A site made of exposed strands and loops poses a mixed chemical problem: acidic and basic side chains lie among hydrophobic ones, and a binder must fit them all while competing with water. Here that site belongs to single-stranded DNA-binding protein, and its partner is a 76-residue minibinder with one strand and three helices.

Target sequence: MAFKKDGGPIKFEIKENGINELIDEGTGNSSIMLREVGWNGRDPKLEIRKWIIDVDKETPMRGLSFITEQGPHTLTEVLAEKGFGNTEKLITNIKDREDFDDSLVKVIGKKKIEKSKNTEVTISEDDYFDPKSVLDD

Starting binder: QYYYFDLGADNKPLVAMIRRLPSRQRIAAIEILRKALKNGETDEEAIKARIQAELKKMDEENEKEMKELEEKQKQQ

A model of the two together, with the target as the first chain:
């Protein structure tokens, strides 16, 4: 077998065929990964963690596990509200989900138009866009 | 506290190539190699070709994204 786990006192298991995505580069040969990991024989939990990843080994560094199943939903919703995520990629990914429903898209689009109208009135008077806020989102 | 993957000695040139890759490409290449070895594949040139095809795909996607960003900046 070309793939083995050898552990010290603390054991971990990266869930096979679970979520396992690179989300940011770290320093050196480290990477920030979104993974489902079980610690010390416990059920896998979704986490964001820095890993040192080489061809023949991976070493976990500091990270944060989501405590509840709601955590990832809340993070996703807040990030989207704050302008993170390429819009075309986000829409494509959502449309490709098994739970996607075209009628839901129409409802969401209507709500966004109404929310944007209310927000524009308030923001346009107090926080006018200035040139320095043209950093790409 | 780490996770080992036994590569065997015969993959040294491919491993060396992978280690030189930038982070995003290197992780993709590692995944391909590990899956191939787990499945019992022994044809290193076939595995290398699969990795190189994925790396080319990633480069093309990155070039497309950079071109789109430049066009958006010109429109502003």
């Amino acid at each position: 077998m070309a793939f083995k786990k050898d552990g010290g006192p603390i054991k971990f298991e990266i869930k096979e065929n679970g979520i396992n995505e690179l989300i940011d580069e770290g320093t050196g040969n480290s990477s920030i990964m979104l993974r489902e990991v079980g610690w010390n024989g416990r059920d896998p939990k979704l986490e964001i963690r820095k890993w040192i990843i080489d061809v023949d080994k991976e070493t976990p560094m500091r990270g944060l596990s989501f405590i509840t199943e709601q955590g990832p939903h809340t993070l996703t919703e807040v990030l989207a509200e704050k302008g993170f995520g390429n819009t075309e990629k986000l829409i494509t990914n959502i449309k490709d989900r098994e739970d996607f429903d075209d009628s839901l898209v129409k409802v969401i689009g209507k709500k966004k138009i109404e929310k944007s109208k209310n927000t524009e009135v308030t923001i346009s008077e107090d926080d006018y866009f200035d040139p320095k806020s043209v950093l790409d989102d | 506290q780490y996770y080992y993957f036994d590569l065997g000695a015969d993959n040294k040139p491919l491993v060396a190539m992978i280690r030189r890759l930038p982070s995003r490409q290197r992780i993709a290449a590692i995944e391909i190699l590990r899956k191939a070895l787990k499945n019992g594949e022994t044809d290193e040139e076939a595995i290398k070709a699969r990795i190189q095809a994925e790396l080319k795909k990633m480069d093309e996607e990155n070039e497309k994204e950079m071109k789109e960003l430049e066009e958006k900046q010109k429109q502003q």

All structures here are predicted, and every binding outcome is computed from their interfaces rather than measured. Each round mutates the running best, initially the starting binder, and is compared with it.

Problem: Round 1 combines Y2Q in the binder's strand with R34H in its second helix. What happens?

Solution: Predicted binding is improved, and both mutations are kept. Binder Q2 lies against target T59, as the tyrosine did, and adds a hydrogen bond to it. Binder H34 preserves the arginine's hydrogen bonds to the backbone of target D54 and V55, while a hydrogen bond replaces the salt bridge to target E58. Both polar groups seem well placed, but neither mutation can be credited alone.

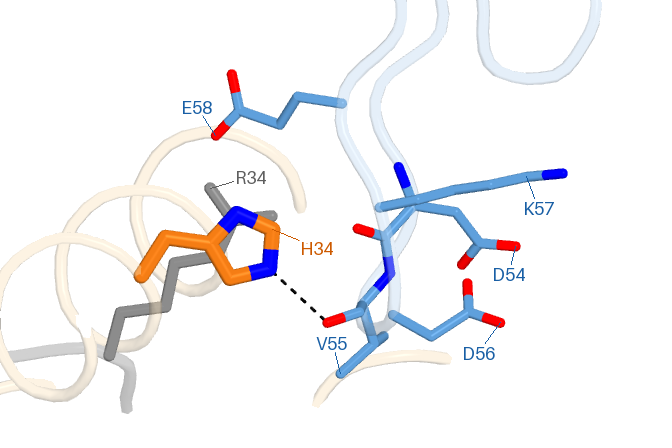
R34H beside target residues D54 to E58, with the old side chain gray, the new one orange and the target blue. Throughout, dashed lines are the polar contacts of just the one model drawn; some don't hold up in repeat predictions, and the text doesn't count them.

Problem: What does K35M, in the second helix, do in round 2?

Solution: The variant is predicted to bind much more weakly. Binder K35 hydrogen-bonds to target N17, whereas the mutant has no reliable placement on the target. Methionine's side chain cannot donate that bond, which may explain the loss.

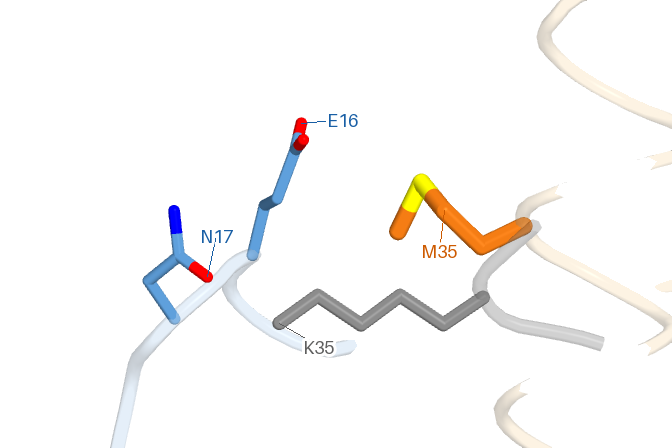
K35M with target E16 and N17.

Problem: Round 3 puts L14T in the first helix. How does it fare?

Solution: The predicted effect is strongly negative. Binder L14 only grazes target M1, yet threonine leaves the modelled complex uncertain. So faint a contact does not explain this; perhaps leucine supports the binder's own fold.

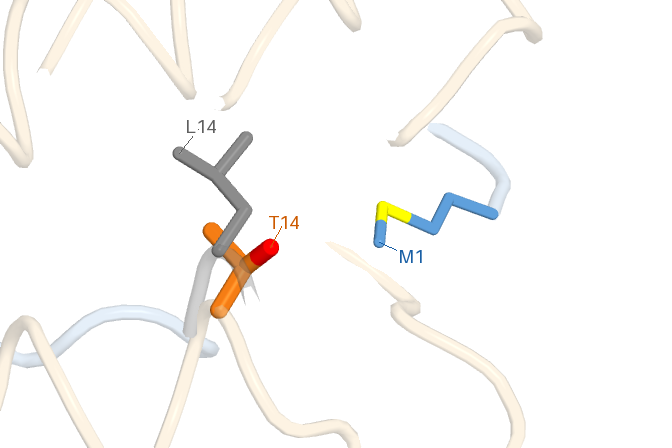
L14T with target M1.

Problem: Round 4 pairs F5Q in the strand with E65A in the third helix. What follows?

Solution: Predicted binding is greatly reduced, and no dependable arrangement emerges. In the running best, binder F5 rests on target F3 and D56 and shares a backbone hydrogen bond with the latter, while binder E65 forms a salt bridge with target K89. Losing the ring, the charge or both could be responsible.

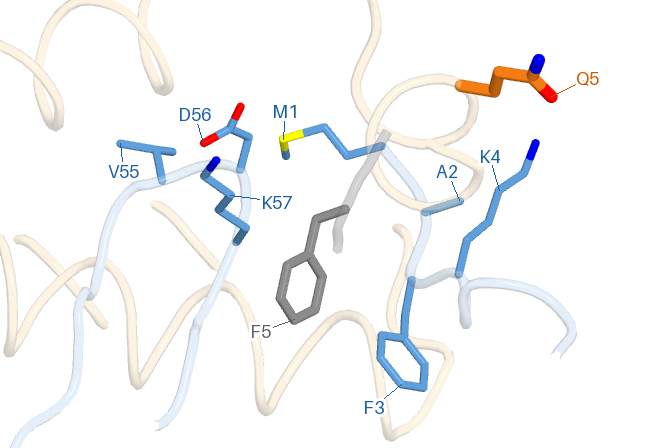
F5Q laid onto the earlier pose, near target M1 to K4 and V55 to K57.

Problem: What is the effect of F5H alone in round 5?

Solution: This mutant is predicted to bind far more weakly, and its position on the target is unresolved. Histidine is aromatic but smaller and more polar than phenylalanine, so it is probably a poorer partner for target F3.

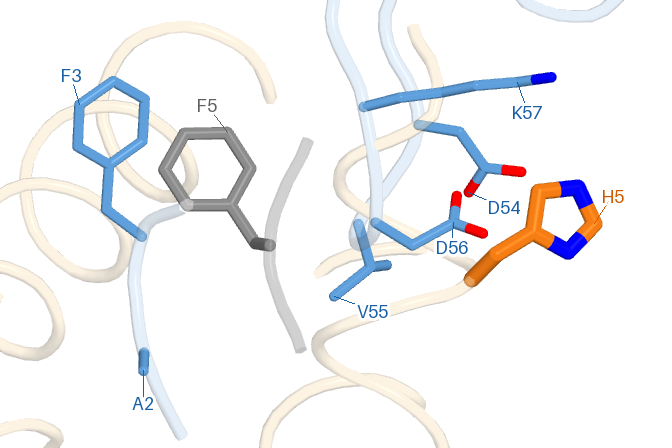
F5H laid onto the earlier pose, near target A2, F3 and D54 to K57.

Problem: Round 6 introduces E31L in the second helix. Which way does the prediction move?

Solution: The design is predicted to bind more tightly and becomes the running best. Binder E31 has a hydrogen bond to target N20 and a salt bridge to target R35, but sits near the negative charge of target E58. Leucine only brushes target M33, R35, I53 and E58. Relief from repulsion, and from the cost of drawing a carboxylate out of water, plausibly outweighs the lost bonds.

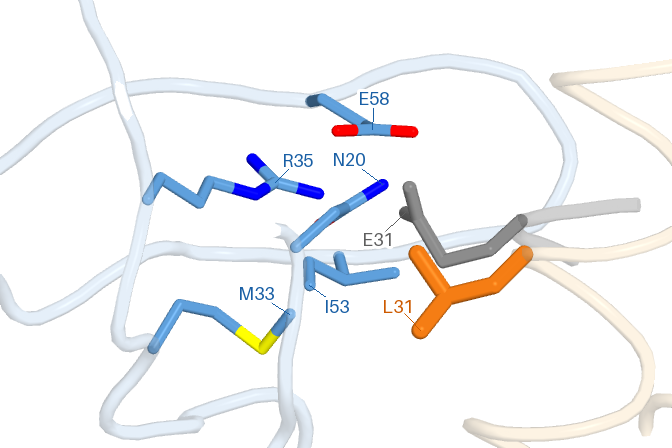
E31L among target N20, M33, R35, I53 and E58.

Problem: How does V15Y, in the first helix, perform in round 7?

Solution: Predicted binding is sharply reduced. Tyrosine touches target V55 as valine does, but binder L37 and E44 lose contact with target M1. The larger side chain may disturb the surrounding fit.

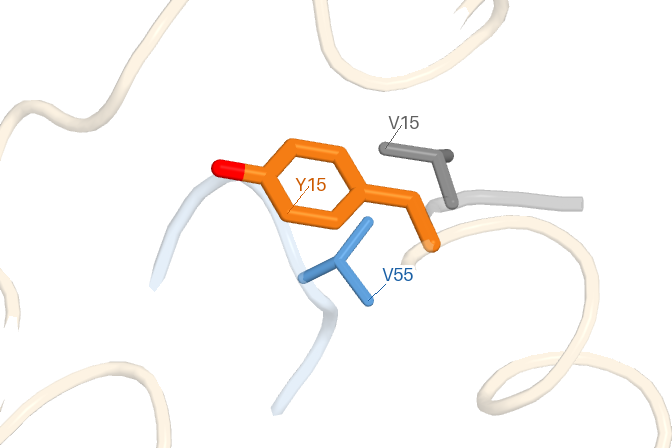
V15Y with target V55.

Problem: Round 8 tries F5H again, now with binder L31 present. What is the result?

Solution: The predicted effect is again strongly negative. Histidine makes no lasting contact, giving up the packing on target F3 and D56 and the backbone bond to the latter. Binder Y3 also leaves target F3. New contacts elsewhere, including a salt bridge from binder R19 to target D56, apparently cannot replace this aromatic cluster.

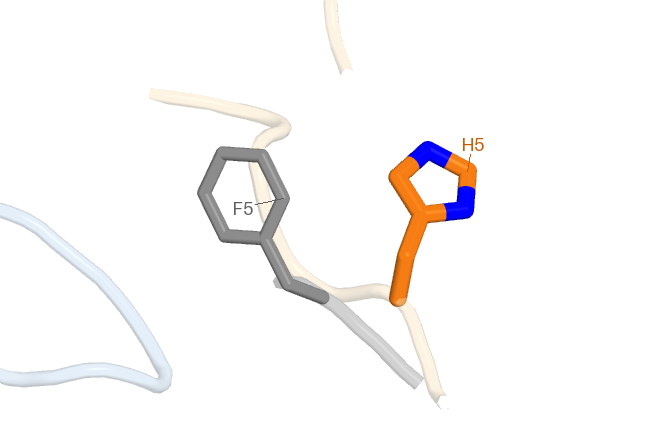
F5H with the old binder laid onto the new pose and no target residue near enough to draw.

Problem: Round 9 joins F5N in the strand with V15I in the first helix. What changes?

Solution: The pair is predicted to bind more weakly. Binder I15 still meets target V55, but asparagine holds none of the phenylalanine's contacts. The binder shifts, and its Q2 separates from target T59. This resembles the other polar replacements at position 5, although V15I may contribute.

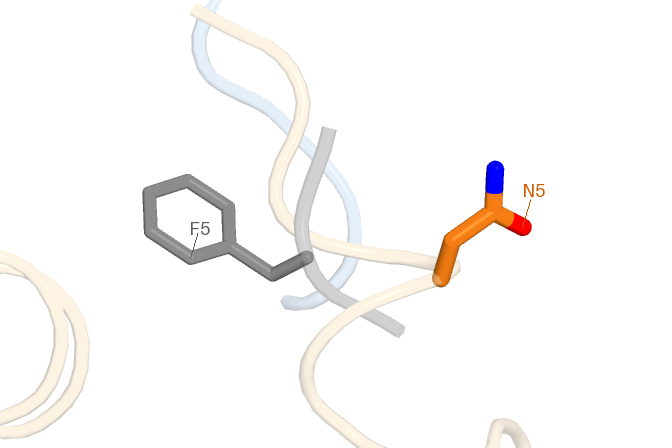
F5N with the old binder laid onto the new pose and no target residue within drawing range.

Problem: In round 10, what comes of Q2R in the strand plus R19A in the first helix?

Solution: Predicted binding is greatly reduced, with no trustworthy model of the complex. The mutations replace the glutamine that hydrogen-bonds to target T59 and the arginine that forms a salt bridge with target D54. Either loss could matter.

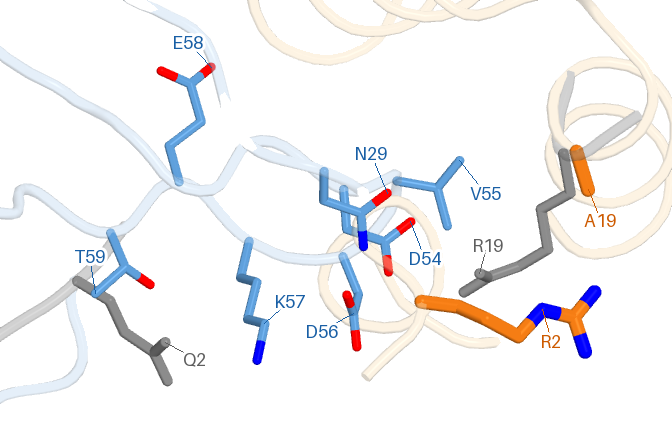
Q2R and R19A laid onto the earlier pose, with target N29 and D54 to T59.

Problem: Round 11 makes Q2P and F5V, both in the strand. How do they compare with the running best?

Solution: Together they have a large negative predicted effect. Proline loses the hydrogen bond to target T59 and only skims the surface. Valine retains the backbone bond to target D56, but neither it nor binder Y3 packs against target F3. Lost aromatic packing is one likely cause, and proline's poor fit in strands is another.

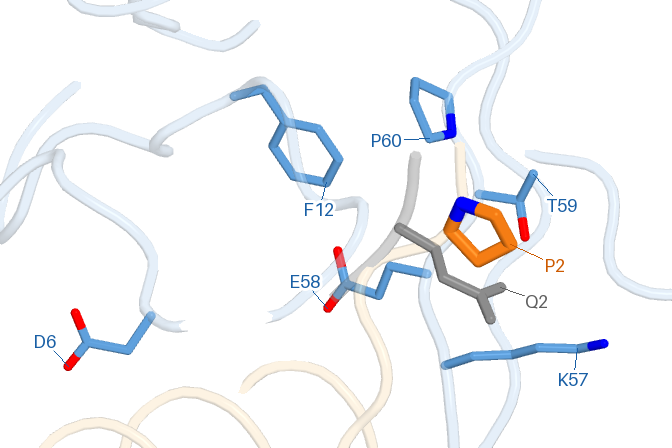
Q2P with target D6, F12 and K57 to P60.

Problem: Round 12 places S23L in the second helix. What happens?

Solution: Predicted binding is improved, and S23L is carried forward. Serine makes only glancing contact with target E25 and G26, whereas leucine settles against target L22 and E25. Binder I27 also gains contact with target M33, though binder R26 loses a hydrogen bond to the backbone of target G28. Leucine appears to extend a hydrophobic patch.

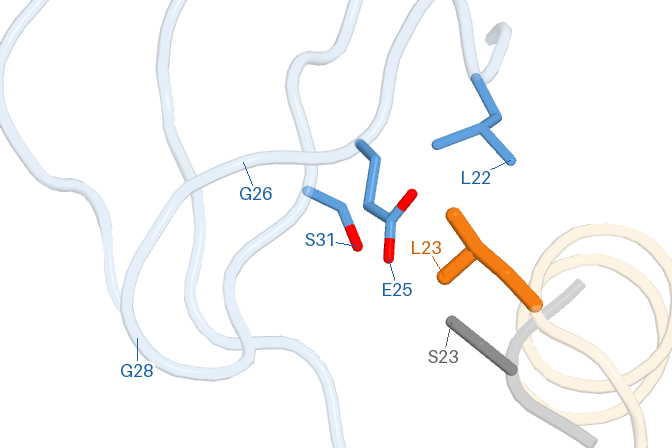
S23L with target L22, E25, G26, G28 and S31.

Problem: What do N11I, in a loop, and L33W, in the second helix, do in round 13?

Solution: The variant is predicted to bind more weakly. Both original residues lean on target M1. Afterward, isoleucine has no consistent partner and tryptophan scarcely reaches target V55. Lost packing around the methionine is a plausible cause, but the two effects cannot be separated.

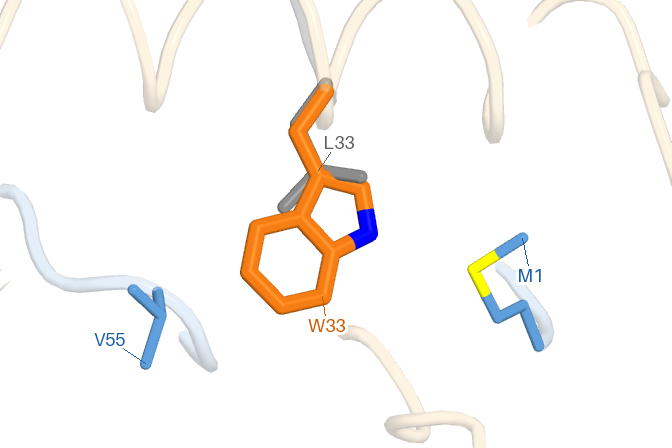
L33W with target M1 and V55.

Problem: Round 14 tests H34I in the second helix. How does it fare?

Solution: Predicted binding is much reduced, and the binder cannot be placed with certainty. Histidine hydrogen-bonds to target E58 and to the backbone of target D54 and V55. Arginine also reaches that backbone, whereas isoleucine's side chain cannot hydrogen-bond, suggesting that this position needs a donor.

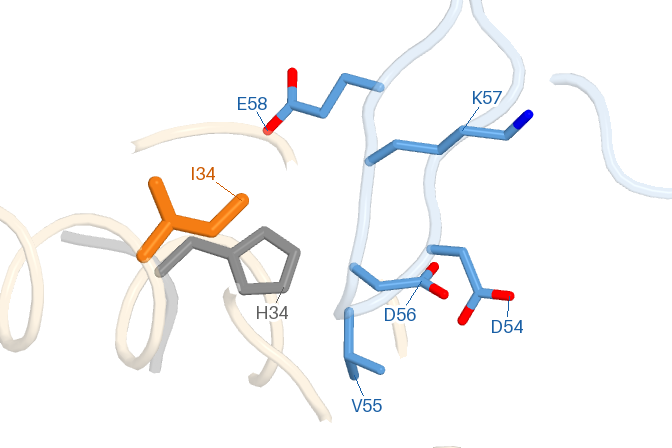
H34I beside target D54 to E58.

Problem: What follows from L37F, in the second helix, in round 15?

Solution: The predicted effect is negative. Phenylalanine keeps leucine's contact with target M1, but binder L33 loses its own. The bulkier ring may crowd its neighbor away from the methionine.

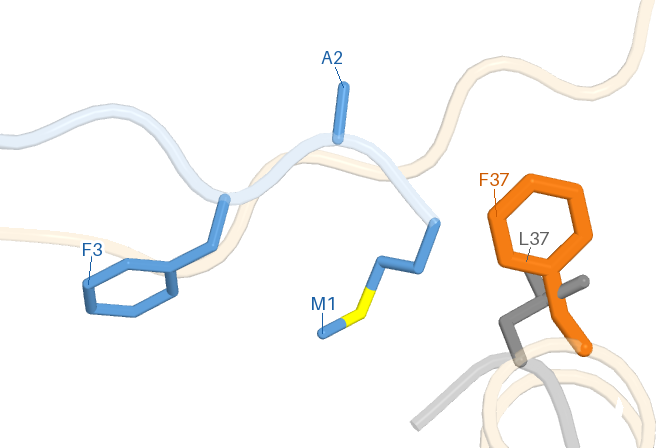
L37F with target M1, A2 and F3.

Problem: Round 16 brings I30N to the second helix. What is the result?

Solution: The mutant is predicted to bind far more weakly and finds no well-defined placement. Binder I30 nestles against target I53, D54 and V55. A polar amide probably suits the two hydrophobic side chains there poorly.

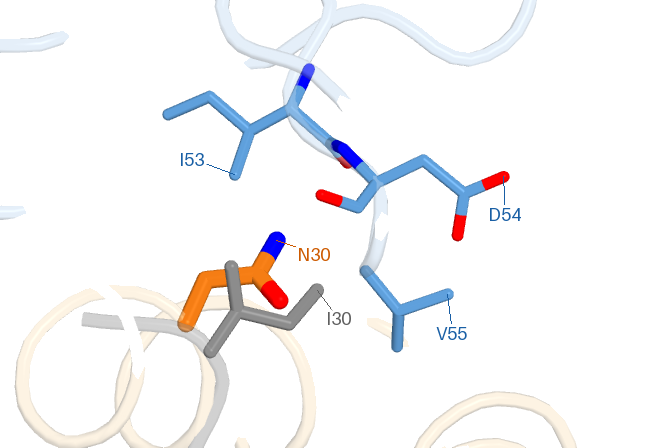
I30N laid onto the earlier pose, with target I53, D54 and V55.

Problem: How does L23A, in the second helix, affect the design in round 17?

Solution: Predicted binding is reduced. Alanine touches target E25 but no longer target L22, and binder I27 loses target M33. A new salt bridge from binder R24 to target E25 does not make up the difference. Like serine, alanine seems too short to complete the patch.

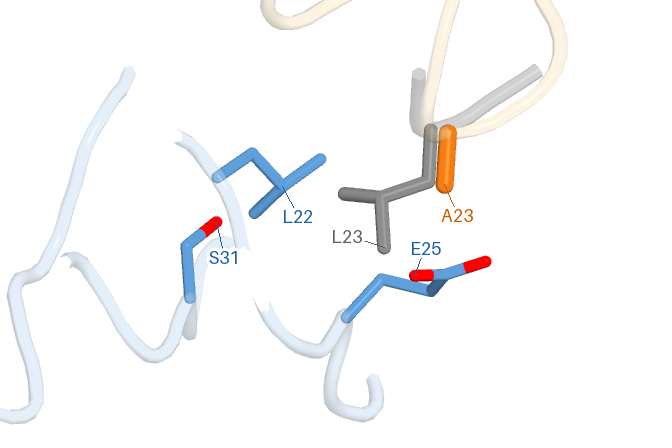
L23A with target L22, E25 and S31.

Problem: Round 18 puts V15L in the first helix. Which way does the prediction move?

Solution: This variant is predicted to bind more weakly. Leucine maintains contact with target V55, which binder R19 now touches too, so the contacts do not explain the result. Together with V15Y, it suggests limited room here.

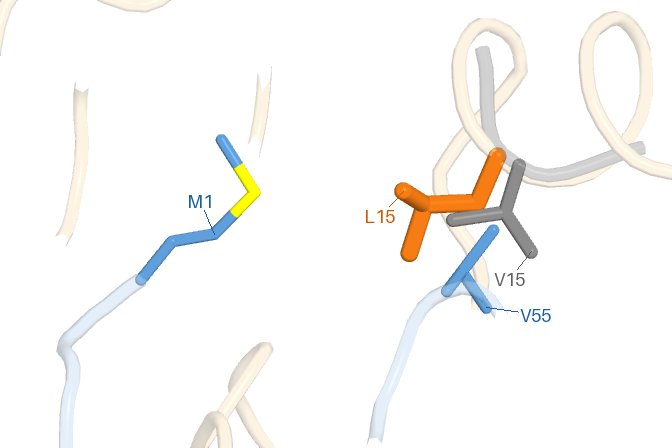
V15L with target M1 and V55.

The overall best is the round 12 design, carrying Y2Q, S23L, E31L and R34H. It is predicted to bind much more tightly than the starting binder, and its interface is modelled with confidence.

Final binder: QQYYFDLGADNKPLVAMIRRLPLRQRIAAILILHKALKNGETDEEAIKARIQAELKKMDEENEKEMKELEEKQKQQ

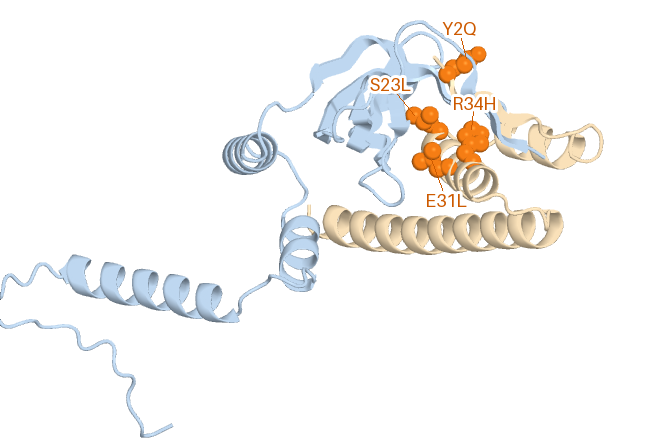
The final complex, with the target pale blue, the binder pale orange and side chains that differ from the start as orange spheres.

For this target, the predictions favor a binder strand whose residues 3 to 6 make backbone hydrogen bonds with target E58, K4, D56 and A2, with binder Y3 and F5 gathered around target F3. They also favor hydrophobic side chains of suitable size: binder L23 and I27 against target L22, binder V15 and I30 against target V55, and binder L33 and L37 against target M1.

Among the polar positions, the favored design has a hydrogen-bond donor at binder position 34 for the backbone of target D54 and V55, and binder K35 for target N17. Binder Q2, R19 and E65 pair with target T59, D54 and K89 respectively, though none is tested alone. Near target E58, neutral leucine is preferred to glutamate at binder position 31.

The predictions argue against polar replacements for binder F5, L14 or I30, nonpolar replacements for binder H34 or K35, extra bulk at binder positions 15 and 37, and a short side chain at binder position 23.